# Substitutions in a minibinder against a Campylobacter ATPase

The target is an ATPase from Campylobacter.

Target sequence: MNENDLLALFSKARLSGYLNHDEHRQNILLIGDIAPKLGIIEIVTRNKVAKALNITDDIFISRQTLGYWVELLNTHCIQNKIVNFKDIDFLKYSKFNKKHKWLNFEKTSITFSLIRTIRNRAFHFENLYKLNENSTPRLSTKLHGQIIGIEPNNINAFLDDILTSFDDKILEYLKGGG

Starting minibinder: HHDDDDDIKRRFLRLLEARLEFIKQLLREARNADDDDDDDDDDDDREAYRAYIERAIDAVEAAIRFLENQ

The predicted pose of the binder on its target:
């Protein structure tokens, strides 16, 4: 596929968001790789929040996106009812993250903010590899004055650790083991 | 047939009041769970969570007072 073909299919505006065409291709492949993990996170989160808030209208539940459920869990203070993220260590996902004692309800809010950012970029096919000008992660959030980021090479590890925190058998299920 | 602005305000106020009642019940449940818990490692985390819930209650109450003054 030559340069003119790529420009015709994807536009210069889209392609200009990448270092090169290989990064554009790699981003598409990364989105495909993480999409099942994001899907399970959304389904499990929806079910847990709906149960904690006693929301039982299945049609209503199925129409809402992850952002709705994350808003509800934060505004109803039910982070500790949804999941225990005690084993999540943000130092694992970026060298720019600083050591900080995060309580579970704070870790949960940070984690879901990062999941929303990853999910929104992935499902709009935006560049997950893009960094800030100072080389810090663009996939980031802020709580209590601290910036917490996920380096692109650590997105899969981050999502795997979230799935494991929900249930350590989910990754086996994804591989077909159940 | 009602003024849409007044109807929207009443709906939002009812939403905030329902949220406040839920969060207050959550705080009561969090306080009652302490009776049977002998794990000292979690005490500071539970106190911080209850304080977070208390701050959320204060914020919702302030939002209700602000809306009532509109």
């Amino acid at each position: 596929m030559n340069e003119n073909d790529l420009l015709a299919l994807f536009s210069k505006a889209r392609l200009s968001g990448y270092l090169n065409h290989d990064e554009h291709r790699q981003n598409i492949l990364l989105i495909g790789d993480i999409a099942p993990k994001l899907g399970i996170i959304e389904i499990v989160t929806r079910n847990k929040v709906a149960k904690a808030l006693n929301i039982t209208d299945d049609i209503f539940i199925s129409r809402q996106t992850l952002g709705y459920w994350v808003e509800l869990l934060n505004t109803h203070c039910i982070q500790n009812k949804i999941v225990n993220f005690k084993d999540i260590d943000f130092l694992k996902y970026s060298k720019f993250n600083k050591k900080h004692k995060w309580l579970n309800f704070e870790k949960t809010s940070i984690t879901f903010s990062l999941i929303r950012t990853i999910r929104n970029r992935a499902f709009h096919f935006e560049n997950l590899y893009k960094l800030n000008e100072n080389s810090t992660p663009r996939l980031s959030t802020k709580l209590h004055g601290q910036i917490i980021g996920i380096e692109p090479n650590n997105i899969n590890a981050f999502l795997d650790d979230i799935l494991t925190s929900f249930d350590d058998k989910i990754l086996e299920y994804l591989k077909g083991g159940g | 047939h009602h003024d849409d602005d007044d109807d929207i305000k009443r709906r939002f106020l009812r939403l905030l009041e329902a949220r406040l009642e839920f969060i207050k019940q959550l705080l009561r449940e969090a306080r009652n769970a302490d009776d049977d818990d002998d794990d000292d490692d979690d005490d500071d985390d539970r106190e911080a969570y209850r304080a977070y819930i208390e701050r959320a209650i204060d914020a919702v109450e302030a939002a209700i007072r602000f809306l009532e003054n509109q």

All structures and binding effects described here are predicted by computation rather than measured in a laboratory.

## V to H at position 60

With this substitution in helix 2, the binder is predicted to bind more tightly. V60 has no lasting target contact, whereas the larger H60 just reaches target T75. Binder R19 also begins to pack against T75, so the benefit may be partly indirect. The candidate becomes the baseline.

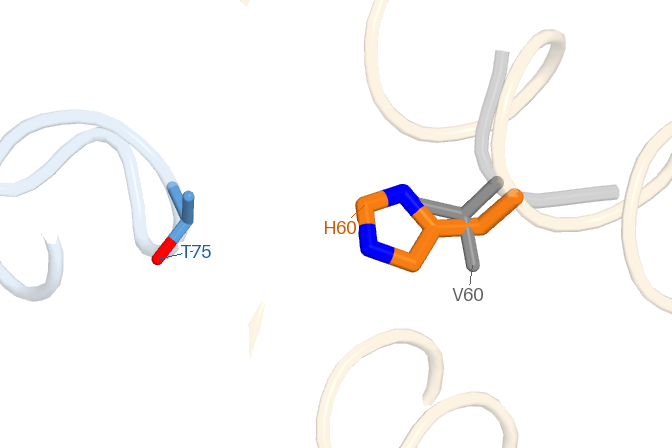
V to H at position 60 near target T75, with the old side chain gray, the new one orange and target residues blue. Throughout, dashed lines are the polar contacts of just the one model drawn; the text follows the consensus of the predictions, so the two can differ.

## D to E at position 45

The glutamate candidate outperforms the baseline in silico and replaces it. Both helix 2 side chains rest against L103 in a target loop. The extra methylene may improve that fit while preserving the charge, although no new contact appears.

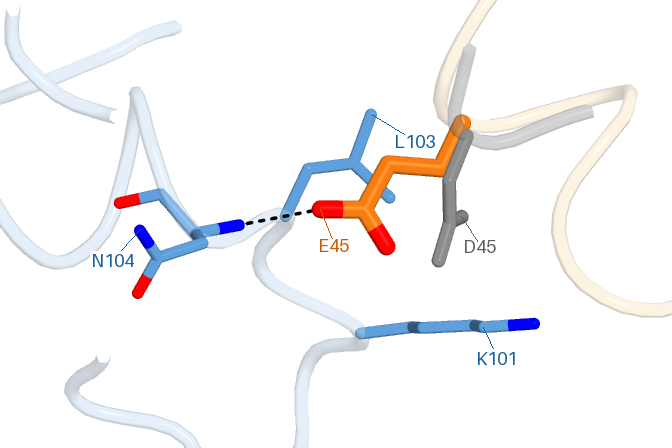
D to E at position 45, with target K101, L103 and N104.

## R to Y at position 19, L to F at 26, E to T at 29 and H to N at 60

By the model, this candidate is far less likely to bind, and it is discarded. In the baseline, helix 1 places R19 against target T75 and H76, L26 against target C77, and E29 in a salt bridge with target K81; binder H60 grazes T75. Threonine gives up the charge pairing, and the aromatic rings may fit poorly. No reliable pose emerges, so the cause stays uncertain.

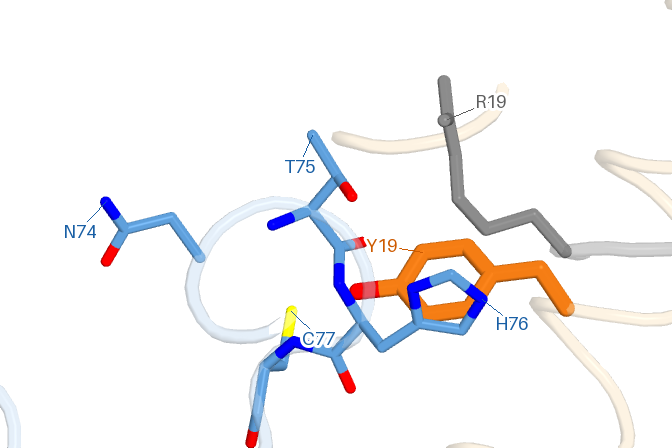
R to Y at position 19, overlaid on the baseline pose near target T75 and H76.

## R to H at position 46

Predicted binding is essentially unchanged. Neither side chain at this helix 2 position holds a contact with the target, and R46 stays.

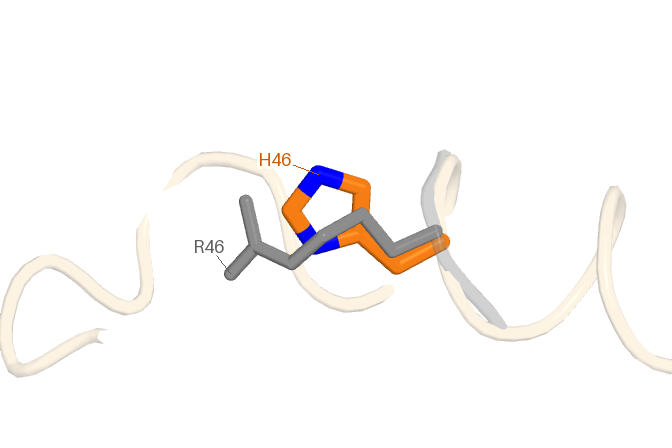
R to H at position 46, with no target residue close enough to draw.

## R to Q at position 10, D to E at 44 and A to G at 48

Together these substitutions are predicted to tighten binding, and all are carried forward. In helix 2, D44 has no persistent partner, but the longer E44 forms a salt bridge with target K101. Binder E45 adds packing against target N104. G48, like the alanine before it, only brushes target L103 and F105, while position 10 in helix 1 stays uninvolved. The salt bridge is a plausible explanation, though its effect is not isolated.

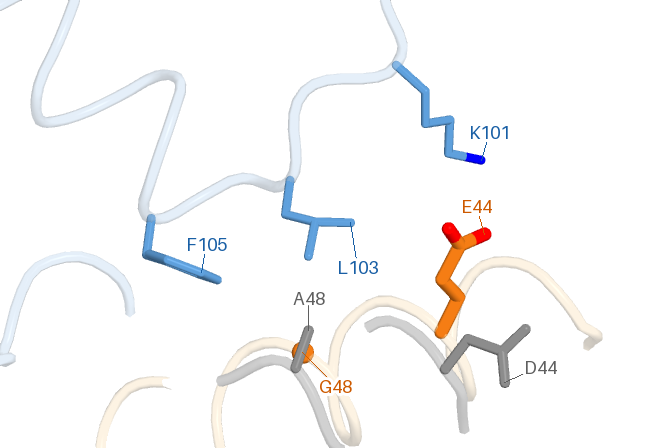
D to E at position 44 and A to G at 48, with target K101, L103 and F105.

## A to E at position 33

The candidate performs about as well as the baseline in silico. This loop position engages no target residue with or without the charge, and alanine is retained.

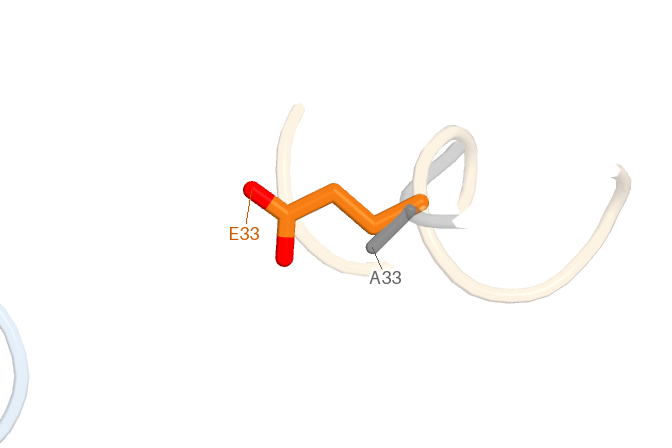
A to E at position 33, with no target residue within drawing range.

## D to P at position 5, R to A at 28, I to L at 53 and F to Y at 66

This combination is more likely to bind, by the model, and becomes the baseline. In helix 2, I53 only skims target C77, whereas L53 packs against it. Binder I23 also shifts its packing from target H76 to C77. Positions 5 and 28 in helix 1 and 66 in helix 2 make no sustained contact before or after. Closer nonpolar packing around the cysteine may explain the gain, but the substitutions share the credit.

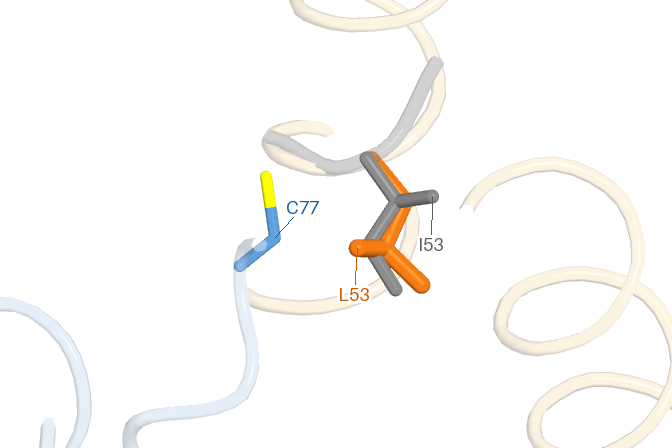
I to L at position 53, beside target C77.

## E to D at position 44, E to I at 45 and L to P at 53

The candidate underperforms badly in silico, yields no dependable pose and is rejected. Baseline E44 pairs with target K101, E45 packs against target L103 and N104 and hydrogen-bonds to the N104 backbone, and L53 covers target C77. Aspartate shortens the reach, isoleucine has no side chain capable of hydrogen bonding, and proline may distort helix 2. Any of these could contribute.

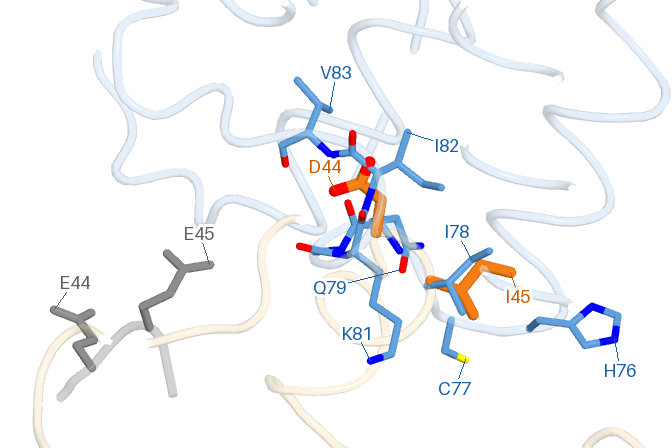
E to D at position 44 and E to I at 45, overlaid on the baseline pose with target residues H76 through V83.

## F to W at position 22, E to Q at 44, E to Y at 45 and Y to W at 49

Much weaker binding is predicted, so the baseline stands. Its F22, in helix 1, lies against target L53, H76 and I78. Its Y49, in helix 2, hydrogen-bonds to the target C77 backbone and packs against N80 and F105. Tryptophan may crowd either site and lacks tyrosine's hydroxyl, while both glutamates facing the target's K101 to N104 stretch lose their charge. Without a trustworthy pose, these explanations remain inferences.

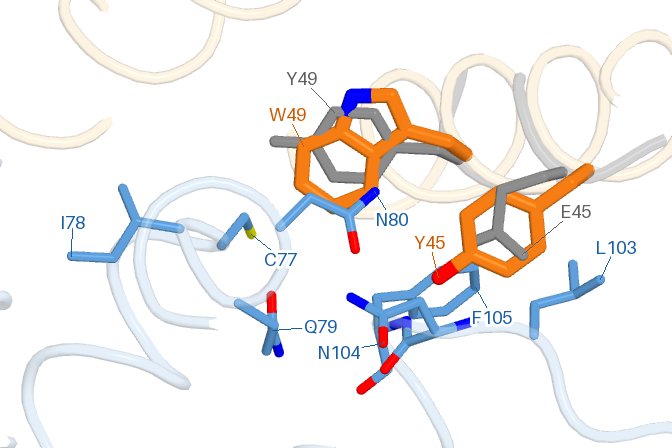
E to Y at position 45 and Y to W at 49, overlaid on the baseline pose near target C77, N80, L103 and F105.

## F to H at position 22, L to I at 26, Y to Q at 49 and L to K at 53

The model finds this candidate much less likely to bind and cannot place it with confidence. Binder F22, Y49 and L53, which pack on or around target C77, all give way to more polar residues. Isoleucine also changes the branching where L26 meets target C77 and K81. Loss of nonpolar packing is a reasonable interpretation, and none of the substitutions is kept.

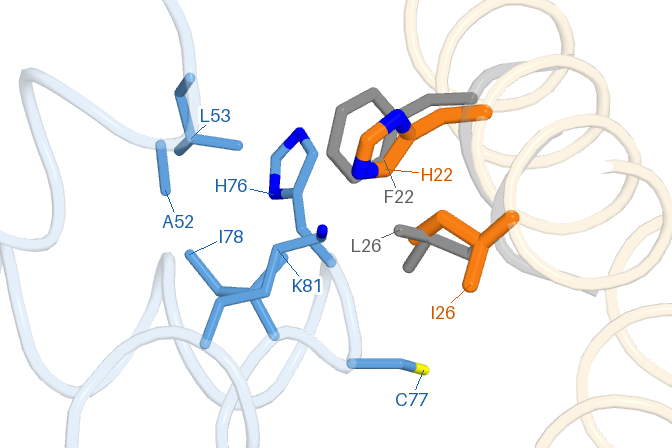
F to H at position 22 and L to I at 26, overlaid on the baseline pose near target L53, H76, C77, I78 and K81.

## K to R at position 9

Arginine makes no appreciable difference to predicted binding. It preserves the charge at a helix 1 position where neither residue engages the target, and K9 remains.

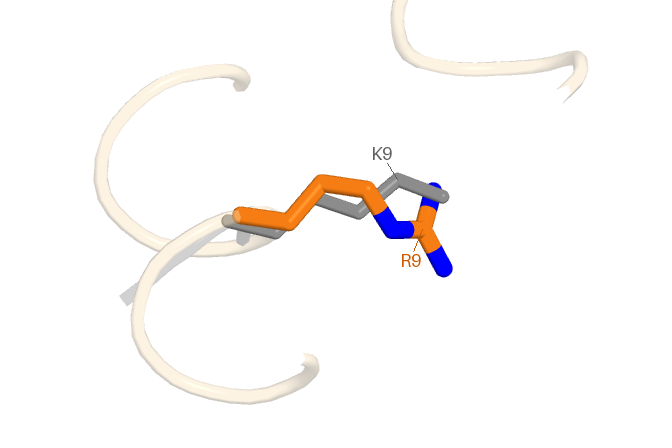
K to R at position 9, with no target residue near enough to show.

## A to E at position 33, in the current baseline

Again the substitution leaves performance in silico about level. Neither loop residue finds a steady partner on the target, and the baseline keeps A33.

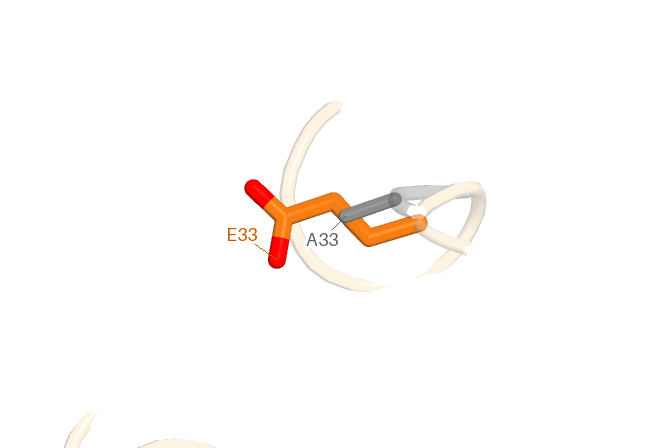
A to E at position 33, with no target residue close enough to appear.

## R to A at position 19, E to P at 21 and I to V at 23

By the model, this candidate is about as likely to bind as the baseline, and it is not adopted. In helix 1, A19 preserves arginine's packing against target T75 and H76, V23 meets target H76 as well as C77, and position 21 remains out of contact.

Elsewhere, binder L15 gains packing against target E71 and T75, and H60 hydrogen-bonds to the T75 backbone. However, binder E29 loses its salt bridge to K81, Y49 its packing on N80, and Y52 its hydrogen bond to the N74 backbone. The gains and losses may cancel.

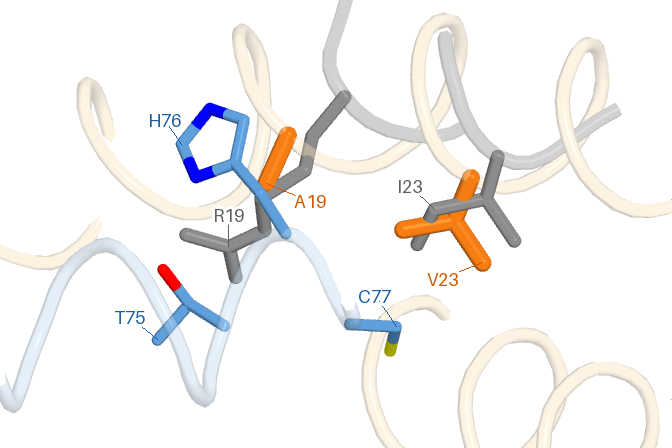
R to A at position 19 and I to V at 23, with target T75, H76 and C77.

## R to N at position 19

Asparagine is predicted to bind more weakly and is not kept. It hydrogen-bonds to target H76 and the T75 backbone and still packs against H76, but loses arginine's packing on T75. The new polar contacts apparently do not compensate.

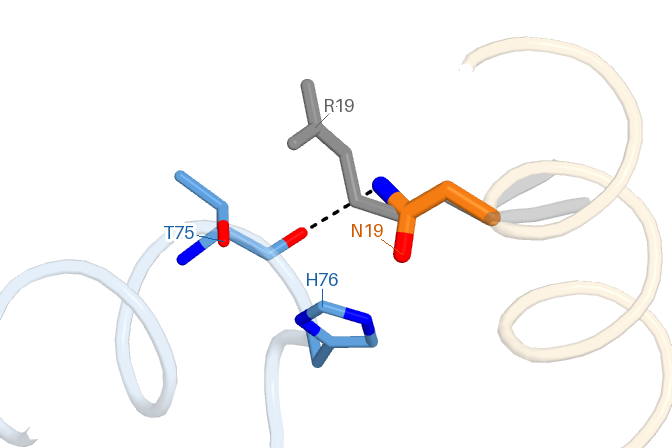
R to N at position 19, beside target T75 and H76.

## R to E at position 19

The charge-reversed candidate underperforms in silico, so R19 stays. E19 packs against and hydrogen-bonds to target H76 but leaves T75 uncovered. Binder L26 gains packing on target I78, while I23 loses it on C77. Both lost contacts may matter.

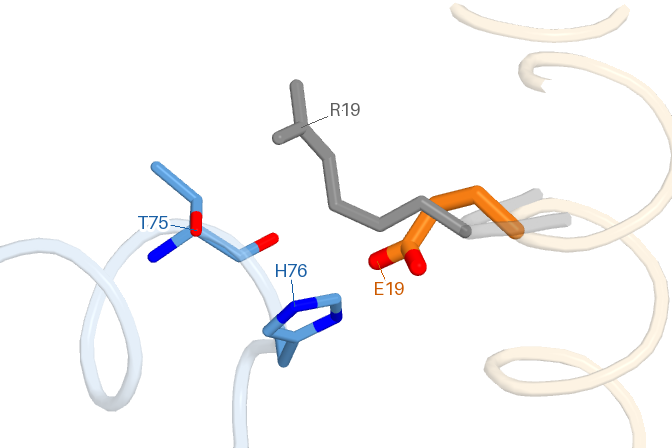
R to E at position 19, beside target T75 and H76.

## R to H at position 19, E to D at 29, Y to K at 52 and A to I at 56

Predicted binding is far weaker, with no credible pose, and the baseline holds. Its Y52, in helix 2, packs against target C77, Q79 and F105 and hydrogen-bonds to Q79 and the N74 backbone, a combination lysine is unlikely to reproduce. Isoleucine may crowd the spot where A56 grazes C77, D29 may fall short of target K81, and H19 may disturb packing on T75 and H76. Their separate effects are unknown.

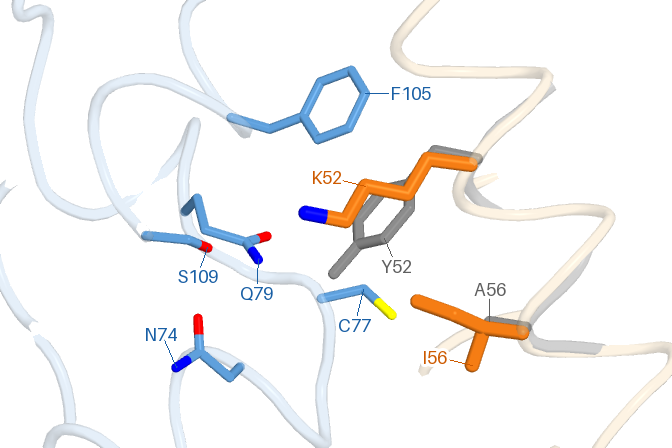
Y to K at position 52 and A to I at 56, overlaid on the baseline pose near target N74, C77, Q79 and F105.

## R to I at position 19

With isoleucine the binder is less likely to bind, by the model, and arginine is retained. I19 packs against target H76 but not T75, and binder L26 loses its packing on target K81. Asparagine, glutamate and isoleucine all forfeit T75 packing, whereas the alanine candidate keeps it. This suggests that covering T75 matters more than positive charge, although alanine appears only alongside other substitutions.

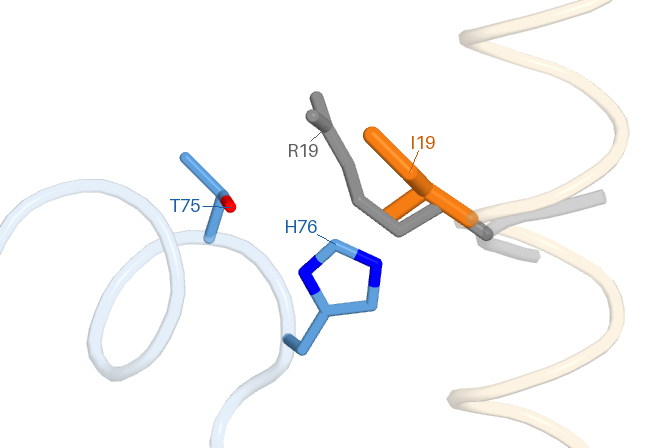
R to I at position 19, beside target T75 and H76.

## The resulting design and the target's preferences

The best design is the baseline formed when L53 arrives with P5, A28 and Y66. It also carries Q10, E44, E45, G48 and H60, and it greatly outperforms the starting design in silico.

Final minibinder: HHDDPDDIKQRFLRLLEARLEFIKQLLAEARNADDDDDDDDDDEEREGYRAYLERAIDAHEAAIRYLENQ

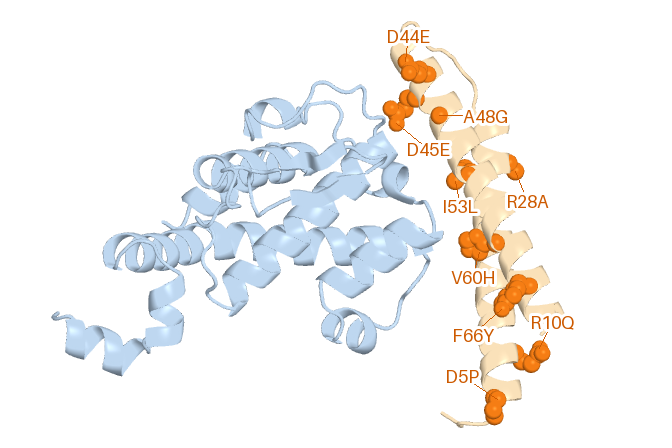
The whole final complex, with the target pale blue, the binder pale orange and side chains that differ from the start as orange spheres.

The predictions favor nonpolar packing around target C77, supplied by binder I23, L26 and L53, with F22 against target L53, H76 and I78. Tyrosines suit binder positions 49 and 52, where they combine packing on target F105 with hydrogen bonds to the N74 to Q79 stretch. Position 19 appears to need a side chain that covers both target T75 and H76, as arginine does, and histidine is preferred to valine at nearby position 60.

Around this core, the predictions favor acidic binder residues: E29 for target K81, D41 and E44 for K101, and E45 for L103 and N104. They disfavor asparagine, glutamate or isoleucine at position 19. They also argue against enlarging the core aromatics, making the core polar or placing proline at 53, although that evidence comes only from combined substitutions. The changes tried at positions 9, 33 and 46, which make no steady target contact, offer no clear predicted gain.